# Editing a nanobody against the tryptophan face of FlhE

A tryptophan lies at the centre of the site studied here on FlhE, a flagellar protein from Kushneria, surrounded by small hydrophobic residues and a rim of charges. The binder was a 113-residue nanobody, numbered sequentially rather than by an antibody convention. All structures and binding outcomes were computed, not measured.

Target sequence: MIKPRFASWLVVAAGLMGSMGGLQAATGGAIPVQVNIPDMNQKGWEYRVALSSADSAPAGSHLTELSWRYELTANGVLPEAWLCAPSECVALKMAQGSTAAFKGMPISTPLSLHFVVPGKGMLKRPVQGGVAQIFVNYQRQDP

Starting binder: EVQLVESGGGVVQPGGSLRLSCVASRIDLSDDNMAWYRQTPGNQRDWLATILISGSTLYADSVKGRFTVSRDNAKNTVYLQMNSLRPEDTALYYCRDFDTDYWGQGTLVTVSS

The predicted pose of the binder on its target:
């Protein structure tokens, strides 16, 4: 009598080792993409930085959430920043954050960072660029 | 002294269109980066669209494909063409000059049946 309860518990656990394709979270991932932000010395000018491809993701993957962190050193005037796909952008209110605005776009969607230093003329001391890191989250959609 | 004045707001049914204008006095907009924002009560202003000196345009995901920003330098005016309006677009709409950090007073858009 006592043996059946233990055997049933073990059989269920062994049979459900999570190899089933129904675990949607196991089909996703994140790819770090890193770029350098240039020094910026002209106010009012748009500085664009293309992100490198997230080419290690499985074919047919779609974007879910992007997270960003960028570093730059400003001397008084902070740039306005955006993260863009070809057709739409997210305004970056802080140097670190996340967005789901591009959810459902192909993993191959070209992405870019855009910066504008407010004002006119040249900065006496440029905004010193730094490293931007984007974590490109994706989900693989099975056929 | 320096003013940005929005106009063109009003009441419109869902699916309708409006064209907002932002006219500047005492400054020349032709060399300025300009943007549109909107605000609902109790919330921060949301960025919608930017038109850069180069003529390049940037759009928020919430308005892409429905809103178009443009400028007419001869009239010292920036426009926001709003199509396929939804009740969620009801807000006070502002233009902003990035380069001077001037803001207009806003124009109210109400989308309701």
């Amino acid at each position: 009598m006592i043996k059946p309860r233990f055997a049933s518990w073990l059989v269920v656990a062994a049979g459900l080792m999570g190899s089933m394709g129904g675990l949607q979270a196991a089909t996703g991932g994140a790819i770090p993409v890193q770029v350098n932000i240039p020094d910026m010395n002209q106010k009012g000018w748009e500085y664009r930085v293309a992100l490198s491809s997230a080419d290690s993701a499985p074919a047919g993957s779609h974007l879910t959430e992007l997270s960003w962190r960028y570093e730059l050193t400003a001397n008084g005037v902070l740039p306005e920043a955006w993260l863009c796909a070809p057709s739409e952008c997210v305004a970056l209110k802080m140097a670190q954050g996340s967005t789901a605005a591009f959810k459902g776009m192909p993993i191959s969607t070209p992405l870019s960072l855009h910066f504008v230093v407010p004002g006119k003329g040249m900065l006496k001391r440029p905004v010193q660029g730094g490293v931007a890191q984007i974590f490109v989250n994706y989900q693989r959609q099975d056929p | 002294e320096v003013q940005l004045v929005e106009s063109g707001g009003g009441v419109v049914q869902p699916g309708g269109s409006l064209r907002l204008s932002c006219v500047a006095s005492r400054i020349d907009l032709s060399d300025d980066n300009m943007a549109w924002y909107r605000q609902t009560p109790g919330n921060q202003r949301d960025w919608l669209a930017t038109i850069l000196i180069s003529g390049s345009t940037l759009y928020a995901d919430s308005v892409k494909g429905r809103f178009t920003v443009s400028r007419d330098n001869a009239k010292n005016t920036v426009y926001l063409q709003m199509n396929s309006l939804r009740p969620e677009d009801t807000a006070l709409y502002y233009c902003r000059d990035f380069d001077t950090d001037y803001w207009g007073q806003g124009t109210l858009v109400t989308v309701s049946s």

The binder's W47, L58 and F98 rested against that tryptophan, target W82. Each variant was built from and compared with the reference, the best design up to that point.

## S56L

S56L replaced a CDR2 serine that hydrogen-bonded to target R48. Relative to the reference, it greatly weakened the predicted association. No reliable binding arrangement emerged, perhaps because leucine adds bulk and cannot accept a hydrogen bond from arginine.

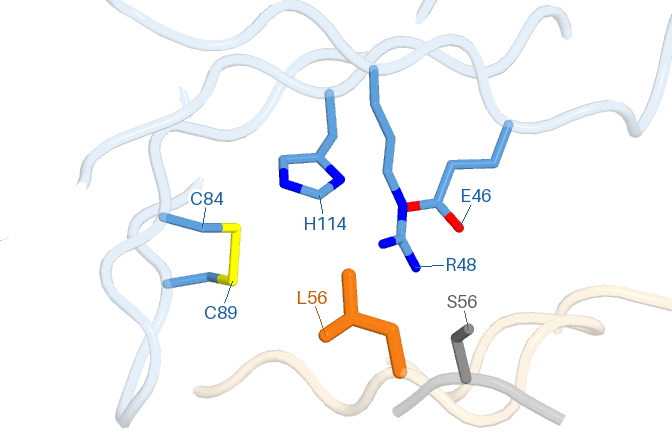
S56L near target E46, R48, C84, C89 and H114, with the old side chain gray, the new one orange and target residues blue. Each close-up shows one of several predicted models, with close polar atoms joined by dashes; the text counts only contacts that most of the models share.

## D32V

D32V removed a CDR1 aspartate that formed a salt bridge with target K120. The variant was predicted to bind far more loosely. Its placement was uncertain; valine presumably left the lysine without a charged partner.

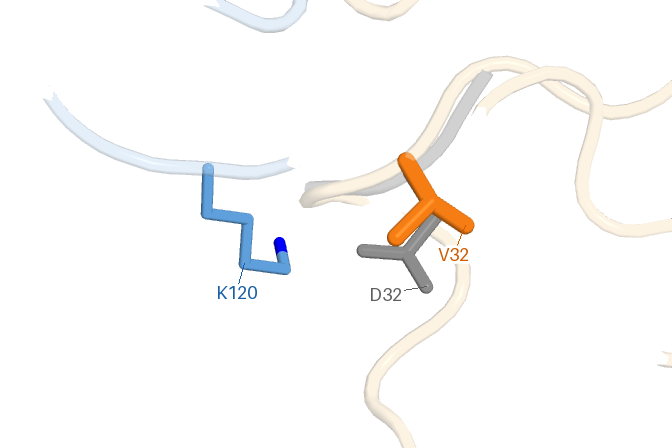
D32V beside target K120, with the variant overlaid on the earlier pose.

## D32H+N33A

D32H+N33A changed the same aspartate and its neighbour, which hydrogen-bonded to the backbone of target G44. The computed result was a large regression. No convincing complex formed. Histidine lacks the negative charge and alanine the amide, so either edit could have been responsible.

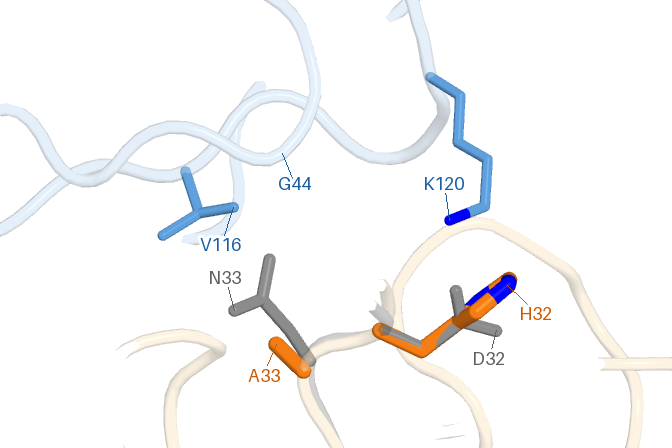
D32H+N33A overlaid on the earlier pose, near target G44, V116 and K120.

## T50P

T50P altered a CDR2 threonine that only grazed target W82. So edited, the binder was expected to bind much less strongly. It could not be docked with confidence. So marginal a contact hardly explains this, but proline may have distorted the binder's strand.

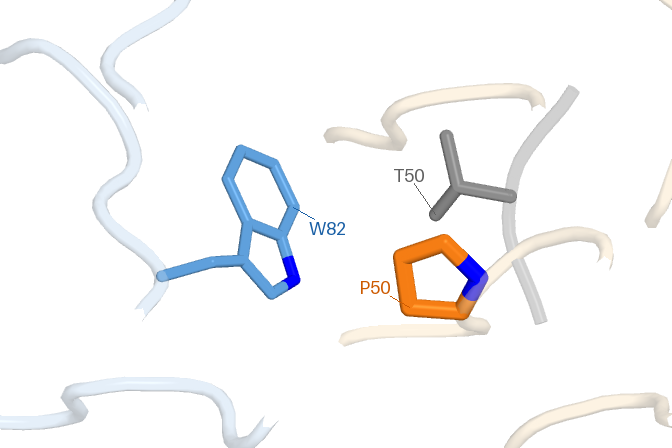
T50P beside target W82.

## S56R+F98K

S56R+F98K put positive charges in place of the serine bonded to target R48 and the CDR3 phenylalanine against target W82. The modelled association was far weaker than the reference's. No dependable pose was found. Repulsion from R48 and loss of the aromatic contact were both plausible, inseparable causes.

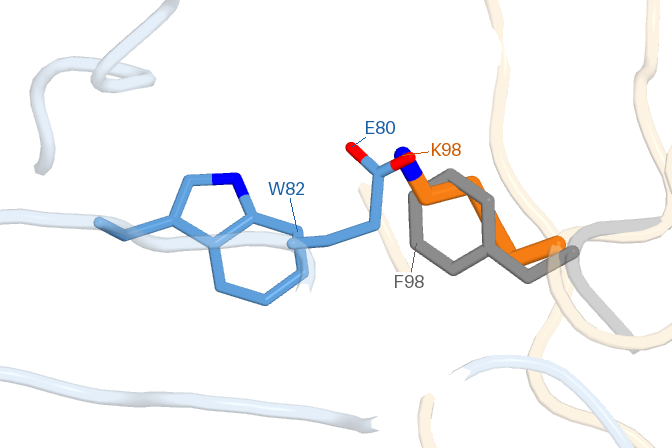
F98K near target E80 and W82, with the variant overlaid on the earlier pose.

## D99E

D99E lengthened a CDR3 aspartate that lay against target G119 and hydrogen-bonded to its backbone. Binding was predicted to be much looser. The complex was poorly defined despite the conserved charge, suggesting that this hydrogen bond depended on side-chain length.

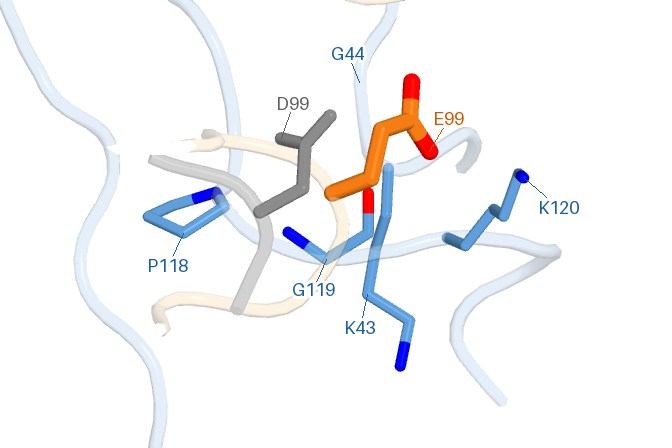
D99E near target K43, G44, P118, G119 and K120.

## Y59W+R96K

Y59W+R96K changed a CDR2 tyrosine whose backbone bonded to that of target C89, and a CDR3 arginine salt-bridged to target E80. In the prediction, this was a major step back. No trustworthy arrangement resulted. The larger ring might have disturbed the backbone pairing, or the shorter lysine the salt bridge.

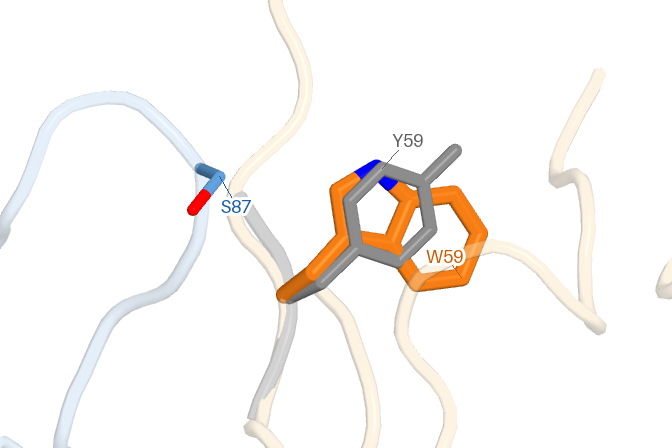
Y59W beside target S87.

## L52F

L52F enlarged a CDR2 leucine that touched target E46. The variant was expected to bind much more strongly, and became the reference. The phenylalanine kept E46 and also reached target W82 and V116, probably filling vacant space beside the tryptophan. Binder S56 gained a hydrogen bond to E46, and binder L58 now met target C84 and H114.

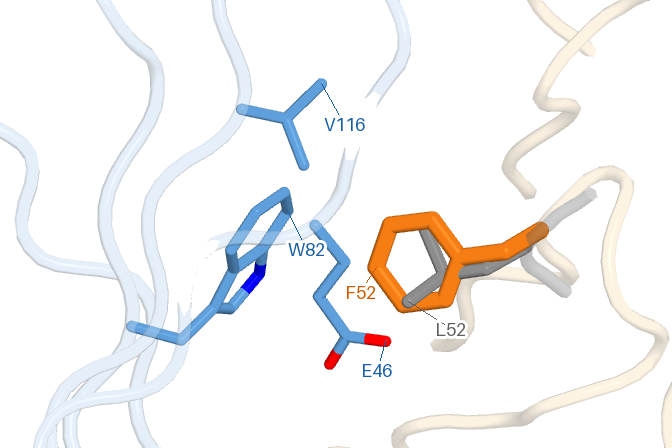
L52F among target E46, W82 and V116.

## R96W

R96W replaced the arginine paired with target E80. Against the new reference, it sharply weakened the predicted association. Tryptophan still touched E80 but could form no salt bridge, the likely reason for the loss. A backbone hydrogen bond between binder D61 and target C89 also disappeared.

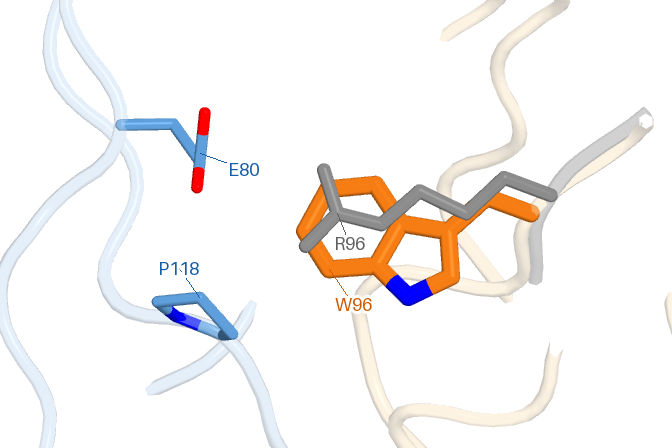
R96W near target E80 and P118.

## T50I+F52M

T50I+F52M changed the threonine grazing target W82 and the phenylalanine contacting target E46, W82 and V116. The variant was modelled as binding more tightly, and both edits passed into the reference. I50 now pressed against W82, while M52 kept E46 and V116 but withdrew from the tryptophan. Isoleucine, branched like threonine but nonpolar, may have suited the ring better, although this comparison alone could not separate the edits.

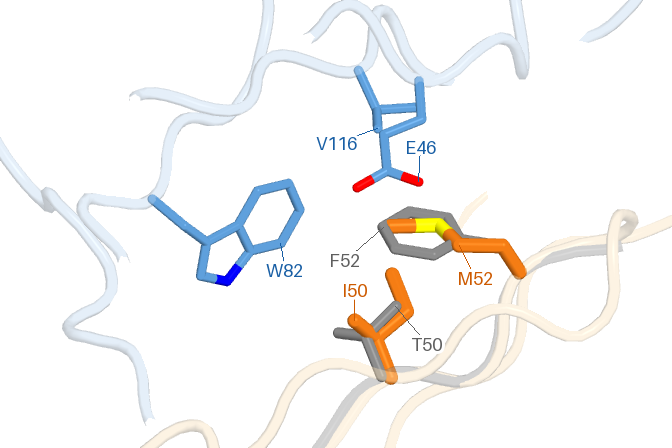
T50I+F52M among target E46, W82 and V116.

## F98A

F98A removed a ring that by now contacted target E80, W82, V116 and P118. The computed outcome fell far below the reference. The binder adopted a different pose, with alanine scarcely reaching W82, suggesting that the ring had helped fix its orientation.

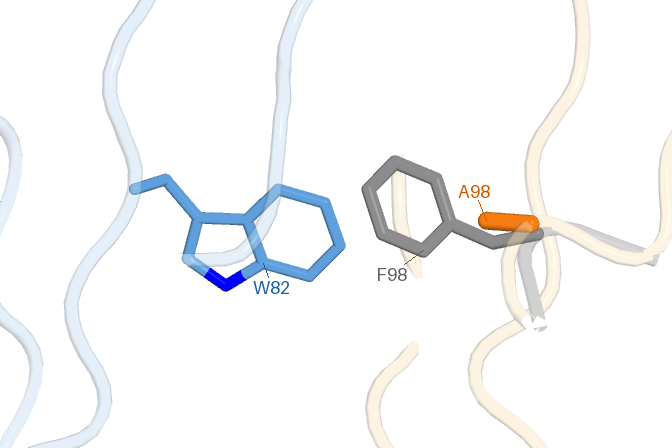
F98A beside target W82, with the previous binder overlaid on the new pose.

## F98H

F98H exchanged the same phenylalanine, seated against target W82 and its neighbours, for a smaller, polar ring. This variant was expected to bind less strongly. The pose again changed, with histidine touching target W82 and C89. The loss was milder than with alanine, so a ring may have supplied part of what a larger hydrophobic one provided.

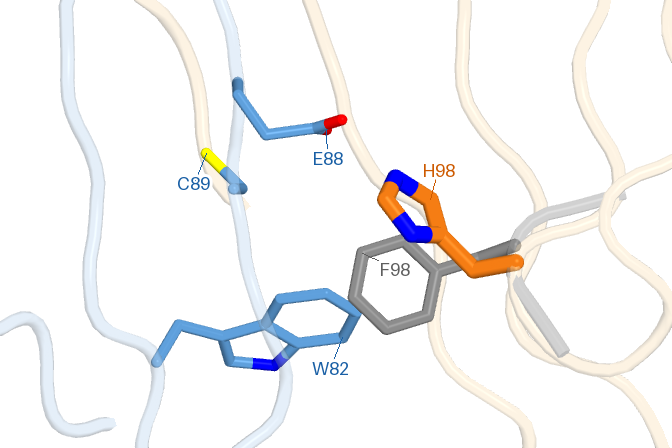
F98H near target W82, E88 and C89, with the previous binder overlaid on the new pose.

## D31E

D31E lengthened a CDR1 aspartate that only brushed target K120. It left the predicted association essentially unaltered, and the reference was retained. Glutamate remained just as peripheral, its extra reach apparently adding nothing.

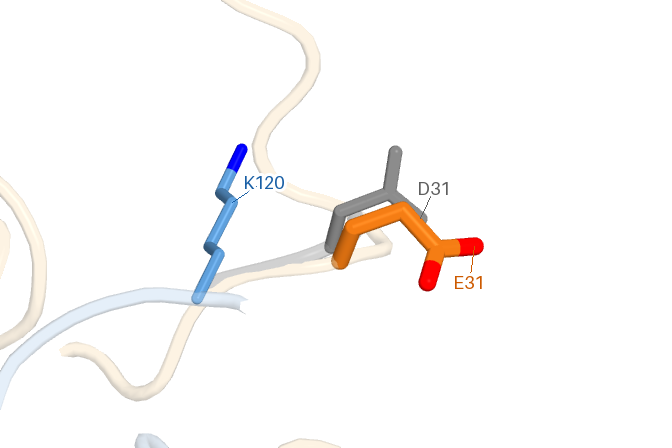
D31E near target K120.

## M52L

M52L restored the original leucine in place of the methionine touching target E46 and V116. The variant was predicted to bind much like the reference, which was kept. Leucine touched only E46, and binder S56 lost its hydrogen bond to that residue, at no evident cost. Because this variant differed from the starting binder only by T50I, the isoleucine appeared sufficient for most of the accumulated gain.

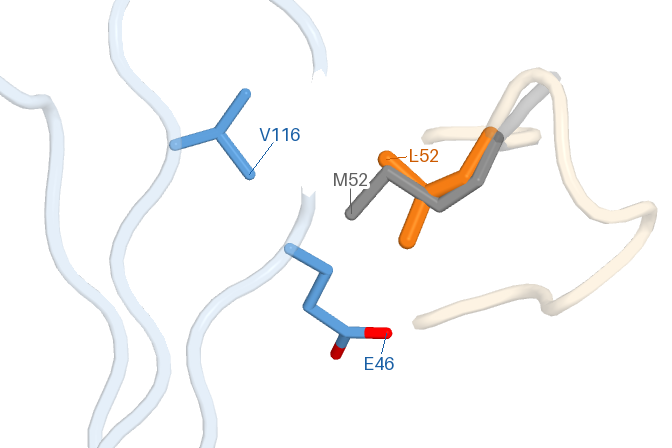
M52L near target E46 and V116.

## D31N

D31N neutralised the aspartate at the fringe of target K120. The computed result showed no appreciable change, and the edit was not adopted. Asparagine likewise made only glancing contact, implying that charge mattered little here.

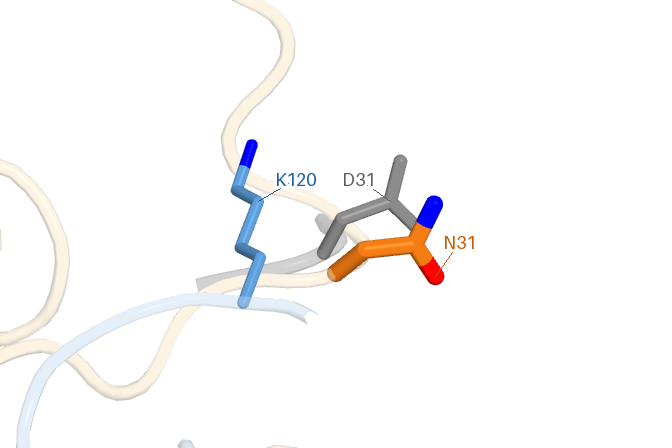
D31N near target K120.

## The resulting design

The best design carried T50I+L52M relative to the starting binder. It was predicted to bind far better, with a confidently modelled interface.

Final binder: EVQLVESGGGVVQPGGSLRLSCVASRIDLSDDNMAWYRQTPGNQRDWLAIIMISGSTLYADSVKGRFTVSRDNAKNTVYLQMNSLRPEDTALYYCRDFDTDYWGQGTLVTVSS

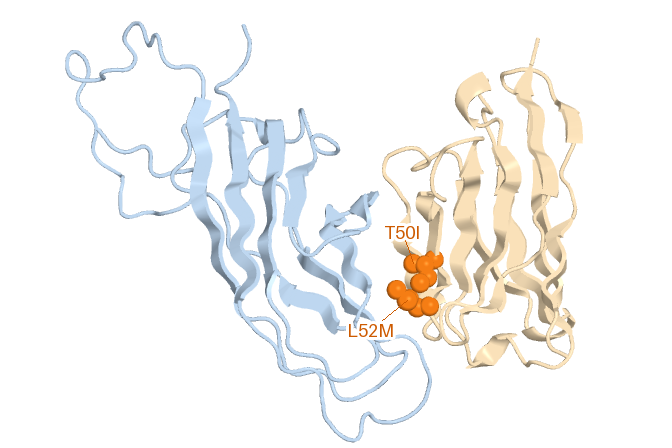
The final complex, with the target pale blue, the binder pale orange and the side chains that differ from the start as orange spheres.

## What the target wants from a binder

The predictions favored hydrophobic cover around target W82. Binder F98 outperformed both histidine and alanine, and either isoleucine at position 50 or phenylalanine at 52 extended that cover. With I50 present, methionine and leucine served about equally at 52. Binder W47 and L58 completed the patch, but were never varied.

At the rim, the predictions favored keeping the binder's existing polar partners: D32 for target K120, R96 for E80, a small hydrogen-bonding S56 for R48, and the short D99 for the G119 backbone. Binder N33 and Y59 bonded to the target backbone, but were only edited alongside other residues, leaving their importance unresolved. Position 31 tolerated aspartate, glutamate or asparagine. The changes to avoid were proline at 50, hydrophobic replacements at 32, 56 or 96, a longer acid at 99, and a small or polar residue at 98.